# Mutating a minibinder against a Streptomycetaceae DUF3168 domain-containing protein

Target sequence: MRIDPVAVVFAFLSARKDLAGHVTGDLVGREPSETTIYLEHAGGHRVVRDRMDRADITYQVYAEDRSVAAELAYRVREALLEELPGRAVGEALVLDAAEAISPRYFPDTTSREHTYQGEVTVFITDS

Starting binder, 89 residues: SEEARIARRAAERIMAEADRGNSEAIRAILLEFFEEIGEYSDKGLKHFLARLMQYARERRFEELREILRKFYDAVAGDPEGMFEFARRQ

Co-folded model of the target and the binder:
Amino acid sequence: MRIDPVAVVFAFLSARKDLAGHVTGDLVGREPSETTIYLEHAGGHRVVRDRMDRADITYQVYAEDRSVAAELAYRVREALLEELPGRAVGEALVLDAAEAISPRYFPDTTSREHTYQGEVTVFITDS
Amino acid sequence: SEEARIARRAAERIMAEADRGNSEAIRAILLEFFEEIGEYSDKGLKHFLARLMQYARERRFEELREILRKFYDAVAGDPEGMFEFARRQ
Repeated sequence: MRIDPVAVVFAFLSARKDLAGHVTGDLVGREPSETTIYLEHAGGHRVVRDRMDRADITYQVYAEDRSVAAELAYRVREALLEELPGRAVGEALVLDAAEAISPRYFPDTTSREHTYQGEVTVFITDS
Repeated sequence: SEEARIARRAAERIMAEADRGNSEAIRAILLEFFEEIGEYSDKGLKHFLARLMQYARERRFEELREILRKFYDAVAGDPEGMFEFARRQ
């Protein structure tokens, strides 16, 4: 069975009430005023003999208020590093998660919204 | 057997790092073990190892050492002992 690490992280974040309203799988139709958590597979994904998936997942947080974007980015970071490890999500078991890149600020000079981006490595097996 | 040797070596390495309080090293060793033993995709073993990962994350080193000592003894050159031990946990 193929496990999609982005889908696992998406489902996990979408199950959390404080995050669910912000999580999206695509940016089509999004307005700059919408506080958003967007997930992307950053590469480095490996299937080691069908036993474990190792994947680098970026999270991008957009908001009109810089402090809101920062606060939400660190909340996502906390969920992924402290709450996701050990958890069963659908048919996946998340063995561990590690920080690859701490949240970093990226202003969008075109839309003038504030963006924070971080990256975690997740280790997933089927349950 | 090869699996039993791998399991006992992992247990020894983890217990040593538990004595040092090194959570990150323990988790790395557990991930290596997943990669080495994964041809035996036993669900009980997977959940057992995930629980050991959790003990390491929570820095419950005394409990981790106790469980691993018993695991080490249960893996007496027979991979069936390893799987049976894991199911009981």

The site lay across the target's strands and adjoining loops, where hydrophobic Met52, Leu95 and Phe123 were accompanied by charged Arg51, Asp96 and Asp126. The binder faced it with helix 2 (Arg27, Leu31, Phe34, Glu35) and helix 3 (Lys43, Lys46, Met53, Arg57).

All structures and outcomes here were computed, not measured. Each round mutated the parent, meaning the best binder up to that point.

## Round 1: Lys43Gln and Arg57Tyr

On this prediction, Lys43Gln with Arg57Tyr would make binding much weaker, and the parent was kept. Lys43 had rested against target Ser127. Arg57 had lain against target Pro85, hydrogen-bonded to the Leu95 backbone and formed a salt bridge with Asp96. Tyrosine cannot supply that positive charge, a plausible cost, but the variant had no reliable pose to inspect.

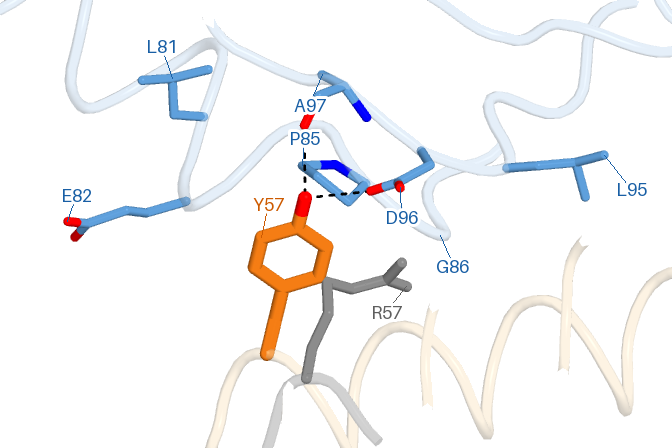
Arg57Tyr, with the old side chain gray, the new one orange and target residues, including Pro85, Leu95 and Asp96, blue. Dashes in these pictures mark polar contacts in a single prediction; some don't hold up in repeat predictions, and the text doesn't count them.

## Round 2: Glu35Ala and Lys43Thr

With Glu35Ala and Lys43Thr, predicted affinity was essentially neither gained nor lost, so the parent stayed. Glu35 had touched target Met52 and made a backbone hydrogen bond to Arg51, whereas alanine sat against target Val48. Thr43 only grazed target Ser127. Neither original charge appeared essential.

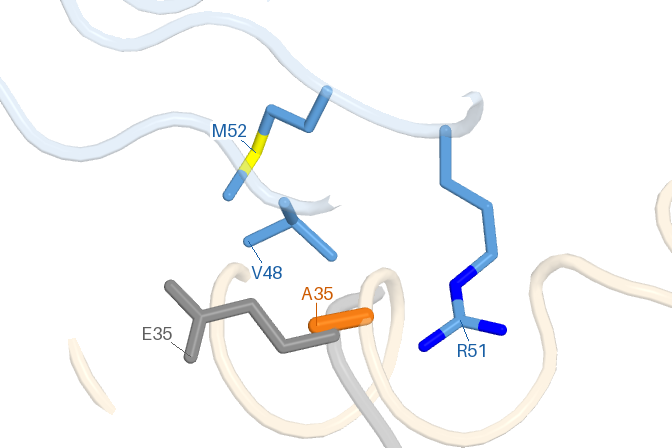
Glu35Ala beside target Val48, Arg51 and Met52.

## Round 3: Phe34Asp and Ala50Val

In the modelled complex, the Phe34Asp/Ala50Val variant bound less favorably than the parent and was dropped. Phe34 had covered target Leu95, which aspartate hardly reached, and binder Glu35 lost contact with target Met52. Val50 made fuller contact than alanine, meeting target Gly86, Leu93 and Leu95. Trading a ring for a charge beside hydrophobic residues probably outweighed that gain.

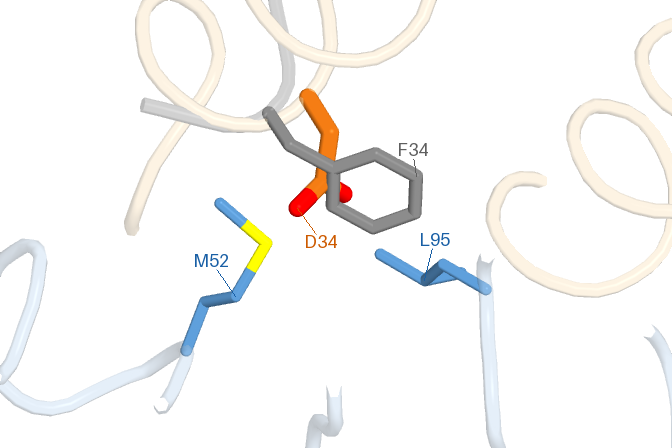
Phe34Asp near target Met52 and Leu95.

## Round 4: Leu31Met and Phe34Gln

For Leu31Met with Phe34Gln, computed binding strength shrank, and neither was kept. Both original helix 2 residues had leaned on target Leu95, with Leu31 also reaching target Phe123. The variant could not be placed with confidence, though flexible methionine and polar glutamine might cover this nonpolar patch less well.

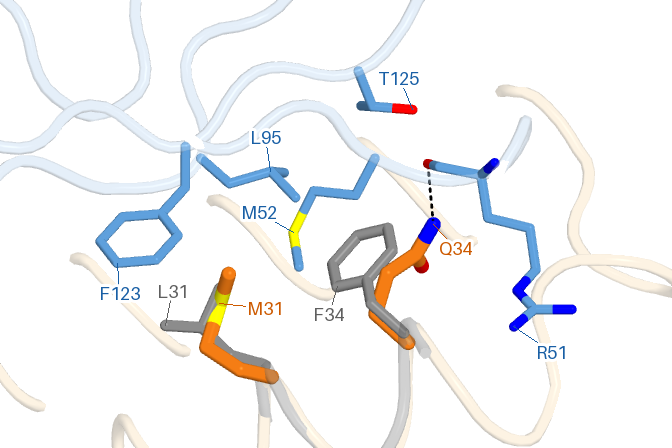
Leu31Met and Phe34Gln with target Met52, Leu95, Phe123 and Thr125.

## Round 5: Leu31Trp and Lys46Tyr

For Leu31Trp with Lys46Tyr, the predicted binding verdict was strongly unfavorable, leaving the parent in place. Lys46 had held target Asp126 through a salt bridge and a hydrogen bond to its backbone. No dependable pose emerged. Tyrosine removed the charge, and tryptophan may have been too large for leucine's place against target Leu95 and Phe123.

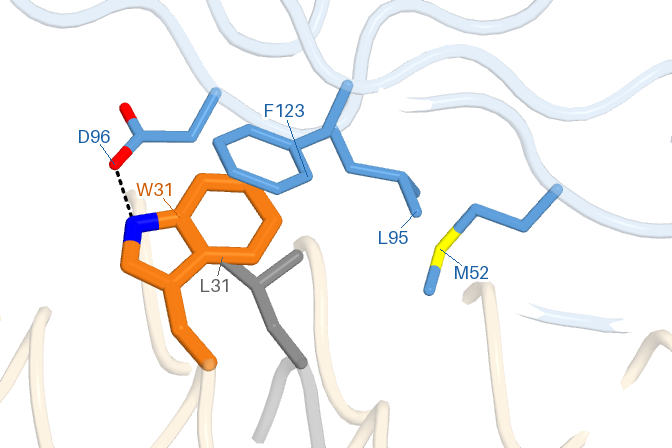
Leu31Trp among target Met52, Leu95, Asp96 and Phe123.

## Round 6: Lys46Tyr and Arg57Trp

Lys46Tyr with Arg57Trp was predicted to make binding far weaker and was discarded. The mutations removed both helix 3 salt bridges, to target Asp126 and Asp96 respectively. The new geometry was uncertain, but neutral rings were presumably poor substitutes opposite these acids.

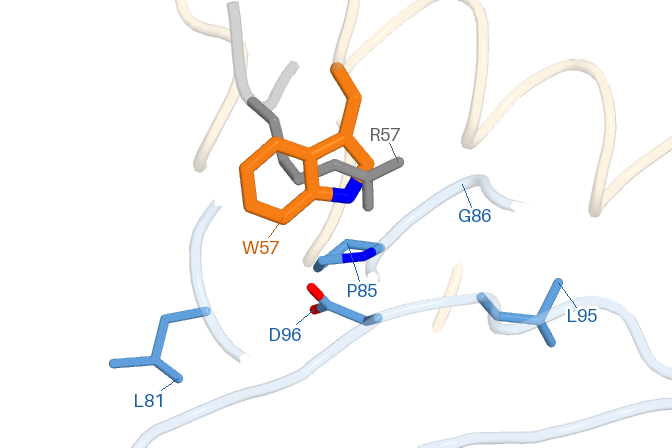
Arg57Trp near target Pro85, Leu95 and Asp96.

## Round 7: Glu35Lys and Met53Asp

As a result of Glu35Lys and Met53Asp, much predicted affinity was lost, and the parent stood. Met53 had lain against target Asp96, and Glu35 beside target Arg51. Each replacement could therefore have brought like charges together, although no trustworthy pose was available to confirm repulsion.

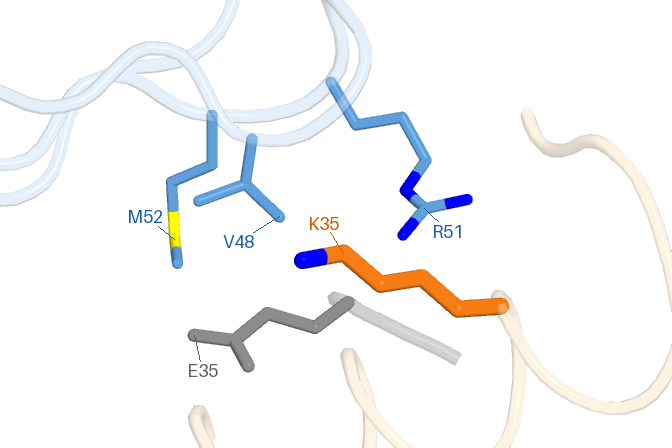
Glu35Lys overlaid on the parent's pose, with target Val48, Arg51 and Met52.

## Round 8: Phe34Tyr and Ala50Leu

The Phe34Tyr/Ala50Leu variant was predicted to bind more favorably than the parent and replaced it. Tyr34 preserved the ring contact with target Leu95, reached Arg51 and Thr125, and hydrogen-bonded to the latter. Leu50 settled against target Leu93 and Leu95, which alanine had only brushed. Either mutation could have helped, despite binder Arg57 losing its bond to the target Leu95 backbone.

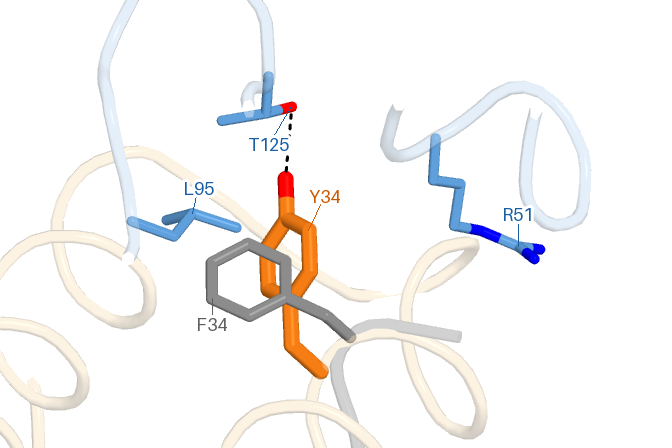
Phe34Tyr with target Arg51, Leu95 and Thr125.

## Round 9: Met53Tyr and Arg57Phe

For the Met53Tyr/Arg57Phe variant, modelled binding strength shrank sharply, so the round 8 parent remained. Both original residues had engaged target Asp96, Met53 by packing and Arg57 by charge. The variant's placement was unresolved, but two bulky neutral rings probably suited that acid poorly.

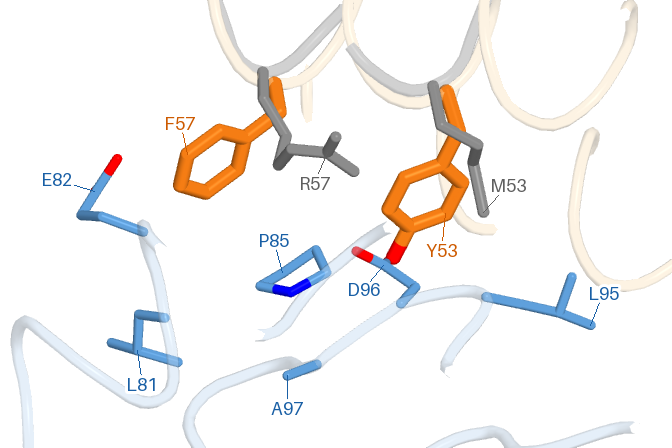
Met53Tyr and Arg57Phe overlaid on the parent's pose, near target Pro85, Leu95 and Asp96.

## Round 10: Glu35Leu and Leu50Val

The computed binding verdict on Glu35Leu with Leu50Val was favorable, and both were carried forward. In the parent, Glu35 had touched target Val48 and formed a salt bridge with Arg49. Leucine gave up that bridge and a backbone bond to target Arg51, but lay against Val48, Arg49 and Met52, suggesting that nonpolar coverage could compensate. Val50 kept target Leu93 and exchanged Leu95 for Gly86, while binder Tyr34 gained a hydrogen bond to target Arg51. These contributions could not be separated.

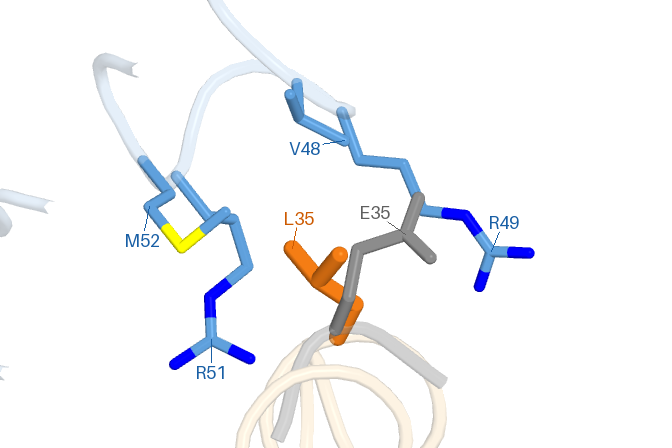
Glu35Leu beside target Val48, Arg49, Arg51 and Met52.

## Round 11: Arg27Leu and Lys46Ile

On this prediction, Arg27Leu with Lys46Ile would make binding much weaker, and neither was adopted. Leu27 scarcely touched target Asp96, formerly arginine's salt-bridge partner. Ile46 lost both links to target Asp126, and binder Tyr34 and Ser41 lost hydrogen bonds to target Arg51. The likely cost was leaving both acids without these positive partners.

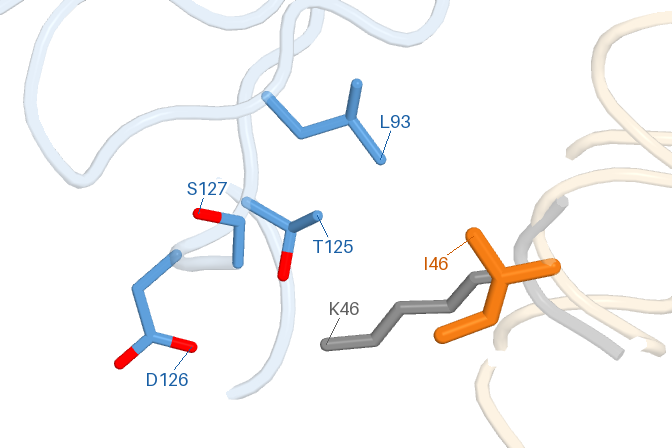
Lys46Ile with target Leu93, Thr125, Asp126 and Ser127.

## Round 12: Tyr34Ser and Val50Trp

Tyr34Ser and Val50Trp brought a large loss of predicted affinity and were set aside. Serine barely reached target Met52 and Leu95, and lacked tyrosine's hydrogen bonds to target Arg51 and Thr125. Trp50 spread beyond valine's footprint to target Arg87 and Ala88 and bonded to the Val94 backbone, but binder Lys46 lost its bond to the target Asp126 backbone. Wider contact at one position apparently could not repay the losses elsewhere.

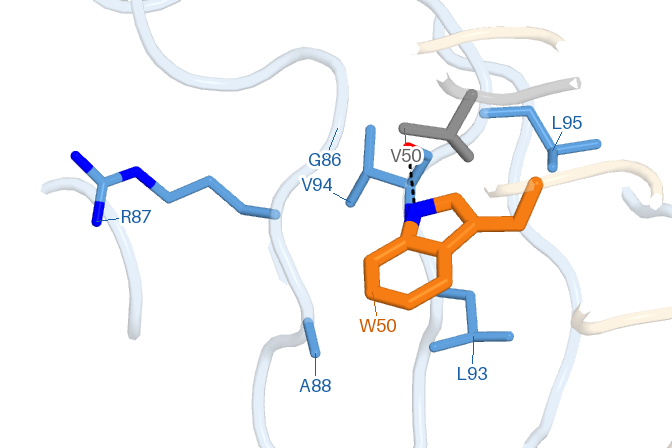
Val50Trp with target Gly86, Arg87, Ala88, Leu93, Val94 and Leu95.

## Round 13: Ile37Leu and Lys46Tyr

In the modelled complex, the Ile37Leu/Lys46Tyr variant bound far less favorably than the parent, which was retained. Ile37 had merely skimmed target Arg51, and leucine found no stable contact. Tyr46 still rested on target Leu93 but lost the salt bridge and hydrogen bond to Asp126, the more likely source of the decline. Binder Ser41 and Val50 also lost contacts.

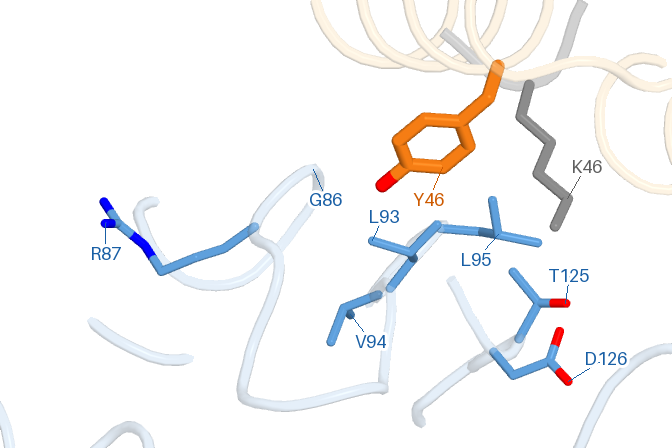
Lys46Tyr near target Leu93, Leu95, Thr125 and Asp126.

## Round 14: Tyr34His and Met53Ile

For Tyr34His with Met53Ile, computed binding strength grew, making this the new parent. Like tyrosine, His34 touched target Leu95 and hydrogen-bonded to Thr125; it also bonded to the target's Arg51 backbone and lay against Met52. A compact polar ring seemed to suit this mixed surface. Ile53 preserved methionine's contact with target Asp96. Elsewhere, binder Arg27, Lys46 and His47 gained contacts with target Ala97, Thr125 and Leu93 respectively. Neither mutation was tested alone.

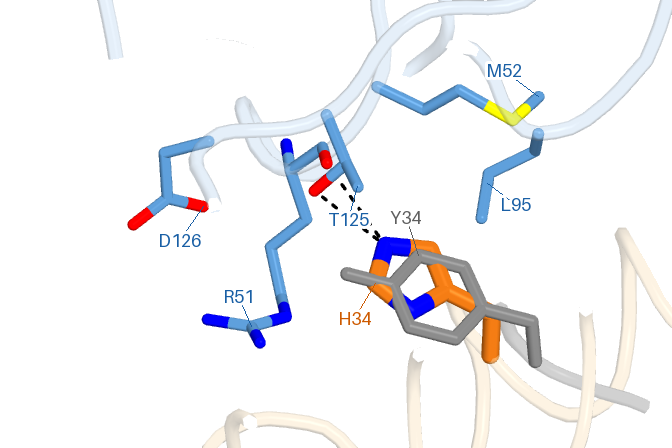
Tyr34His among target Arg51, Met52, Leu95 and Thr125.

## Round 15: Leu31Ala and Lys46Tyr

For Leu31Ala with Lys46Tyr, the predicted binding verdict was very unfavorable, and the parent stayed. Leu31 had spanned target Met52, Leu95 and Phe123, a patch probably beyond alanine's reach, and tyrosine again removed the charge facing target Asp126. Without a credible pose, the new contacts were unknown.

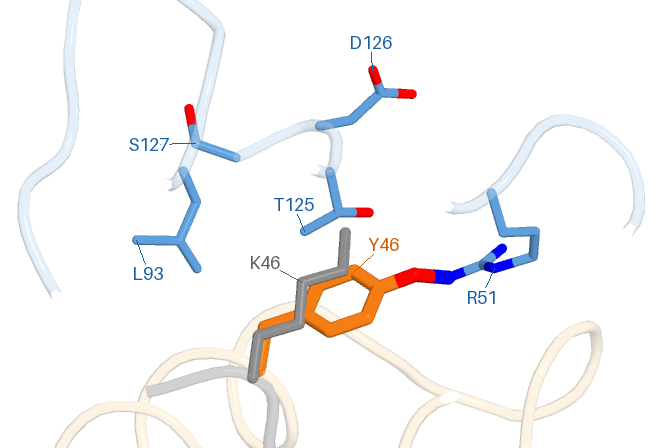
Lys46Tyr with target Arg51, Thr125 and Asp126.

## Round 16: Glu39Val and Lys46Glu

Glu39Val with Lys46Glu was predicted to weaken binding greatly and was dropped. In a binder loop, Val39 lost glutamate's faint contact with target Arg51. Lys46 had sat close to that same positive residue, so reversing its charge might have eased repulsion. However, Glu46 made only glancing contacts, and the lost pairing with target Asp126 apparently mattered more.

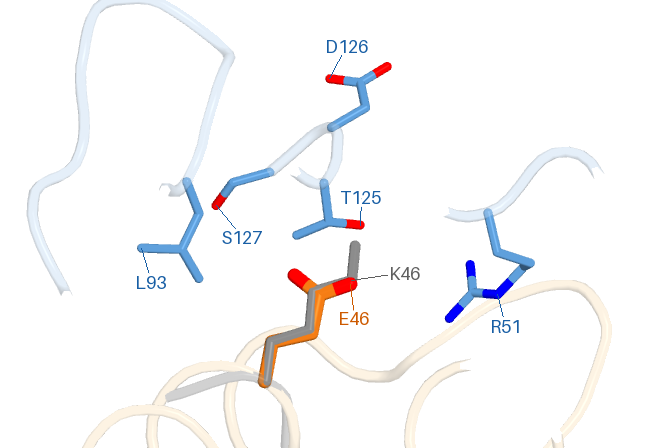
Lys46Glu near target Arg51, Leu93 and Asp126.

## Round 17: Val50Ile and Arg57Asn

As a result of Val50Ile and Arg57Asn, predicted affinity was lost, and the parent was kept. Ile50 retained target Gly86 and Leu93 but not Leu95. Asn57 hydrogen-bonded to the target Pro85 backbone, probably a poor exchange for arginine's salt bridge with target Asp96 and bonds to the Leu81 and Ala97 backbones. Binder Ile53 also lost its contact with target Asp96.

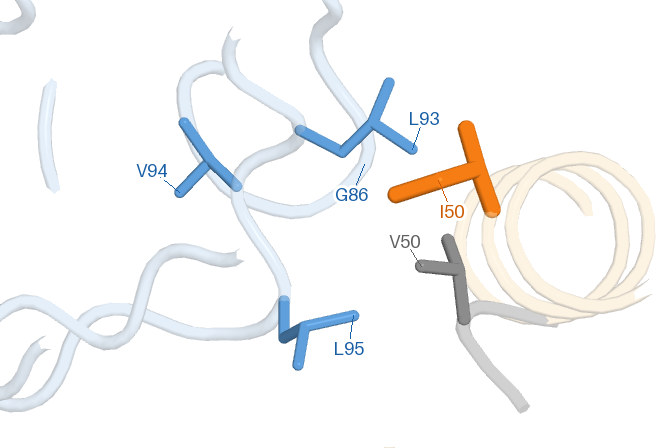
Val50Ile beside target Gly86, Leu93, Val94 and Leu95.

## Phe34His, Glu35Leu, Ala50Val and Met53Ile

The round 14 design was the best overall, with a confidently modelled interface and far better predicted binding than the start.

Final sequence: SEEARIARRAAERIMAEADRGNSEAIRAILLEFHLEIGEYSDKGLKHFLVRLIQYARERRFEELREILRKFYDAVAGDPEGMFEFARRQ

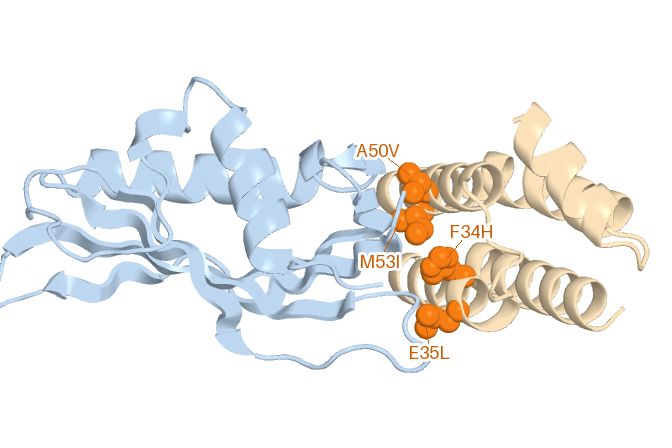
The final complex, with the target pale blue, the binder pale orange and side chains differing from the start as orange spheres.

## What the predictions favored

The predictions favored a hydrophobic center flanked by positive charges: binder Arg27 and Arg57 facing target Asp96, and binder Lys46 facing target Asp126. Every variant replacing one of these fared worse, although mutations always came in pairs, so individual roles remained inferences.

In the center, the favored binder kept Leu31 against target Met52, Leu95 and Phe123. At position 34 it carried a hydrogen-bonding ring, histidine or tyrosine, reaching both target Leu95 and Thr125. Moderate aliphatic side chains completed the face: Leu35 against target Met52, Val50 against target Leu93 and Leu95, and Ile53 beside target Asp96.

The predictions argued against neutral or acidic replacements for the binder's positive anchors, departures from leucine at 31, loss of the ring at 34, and aspartate or tyrosine at 53. Tryptophan at 31, 50 or 57 appeared only in variants with much weaker predicted binding.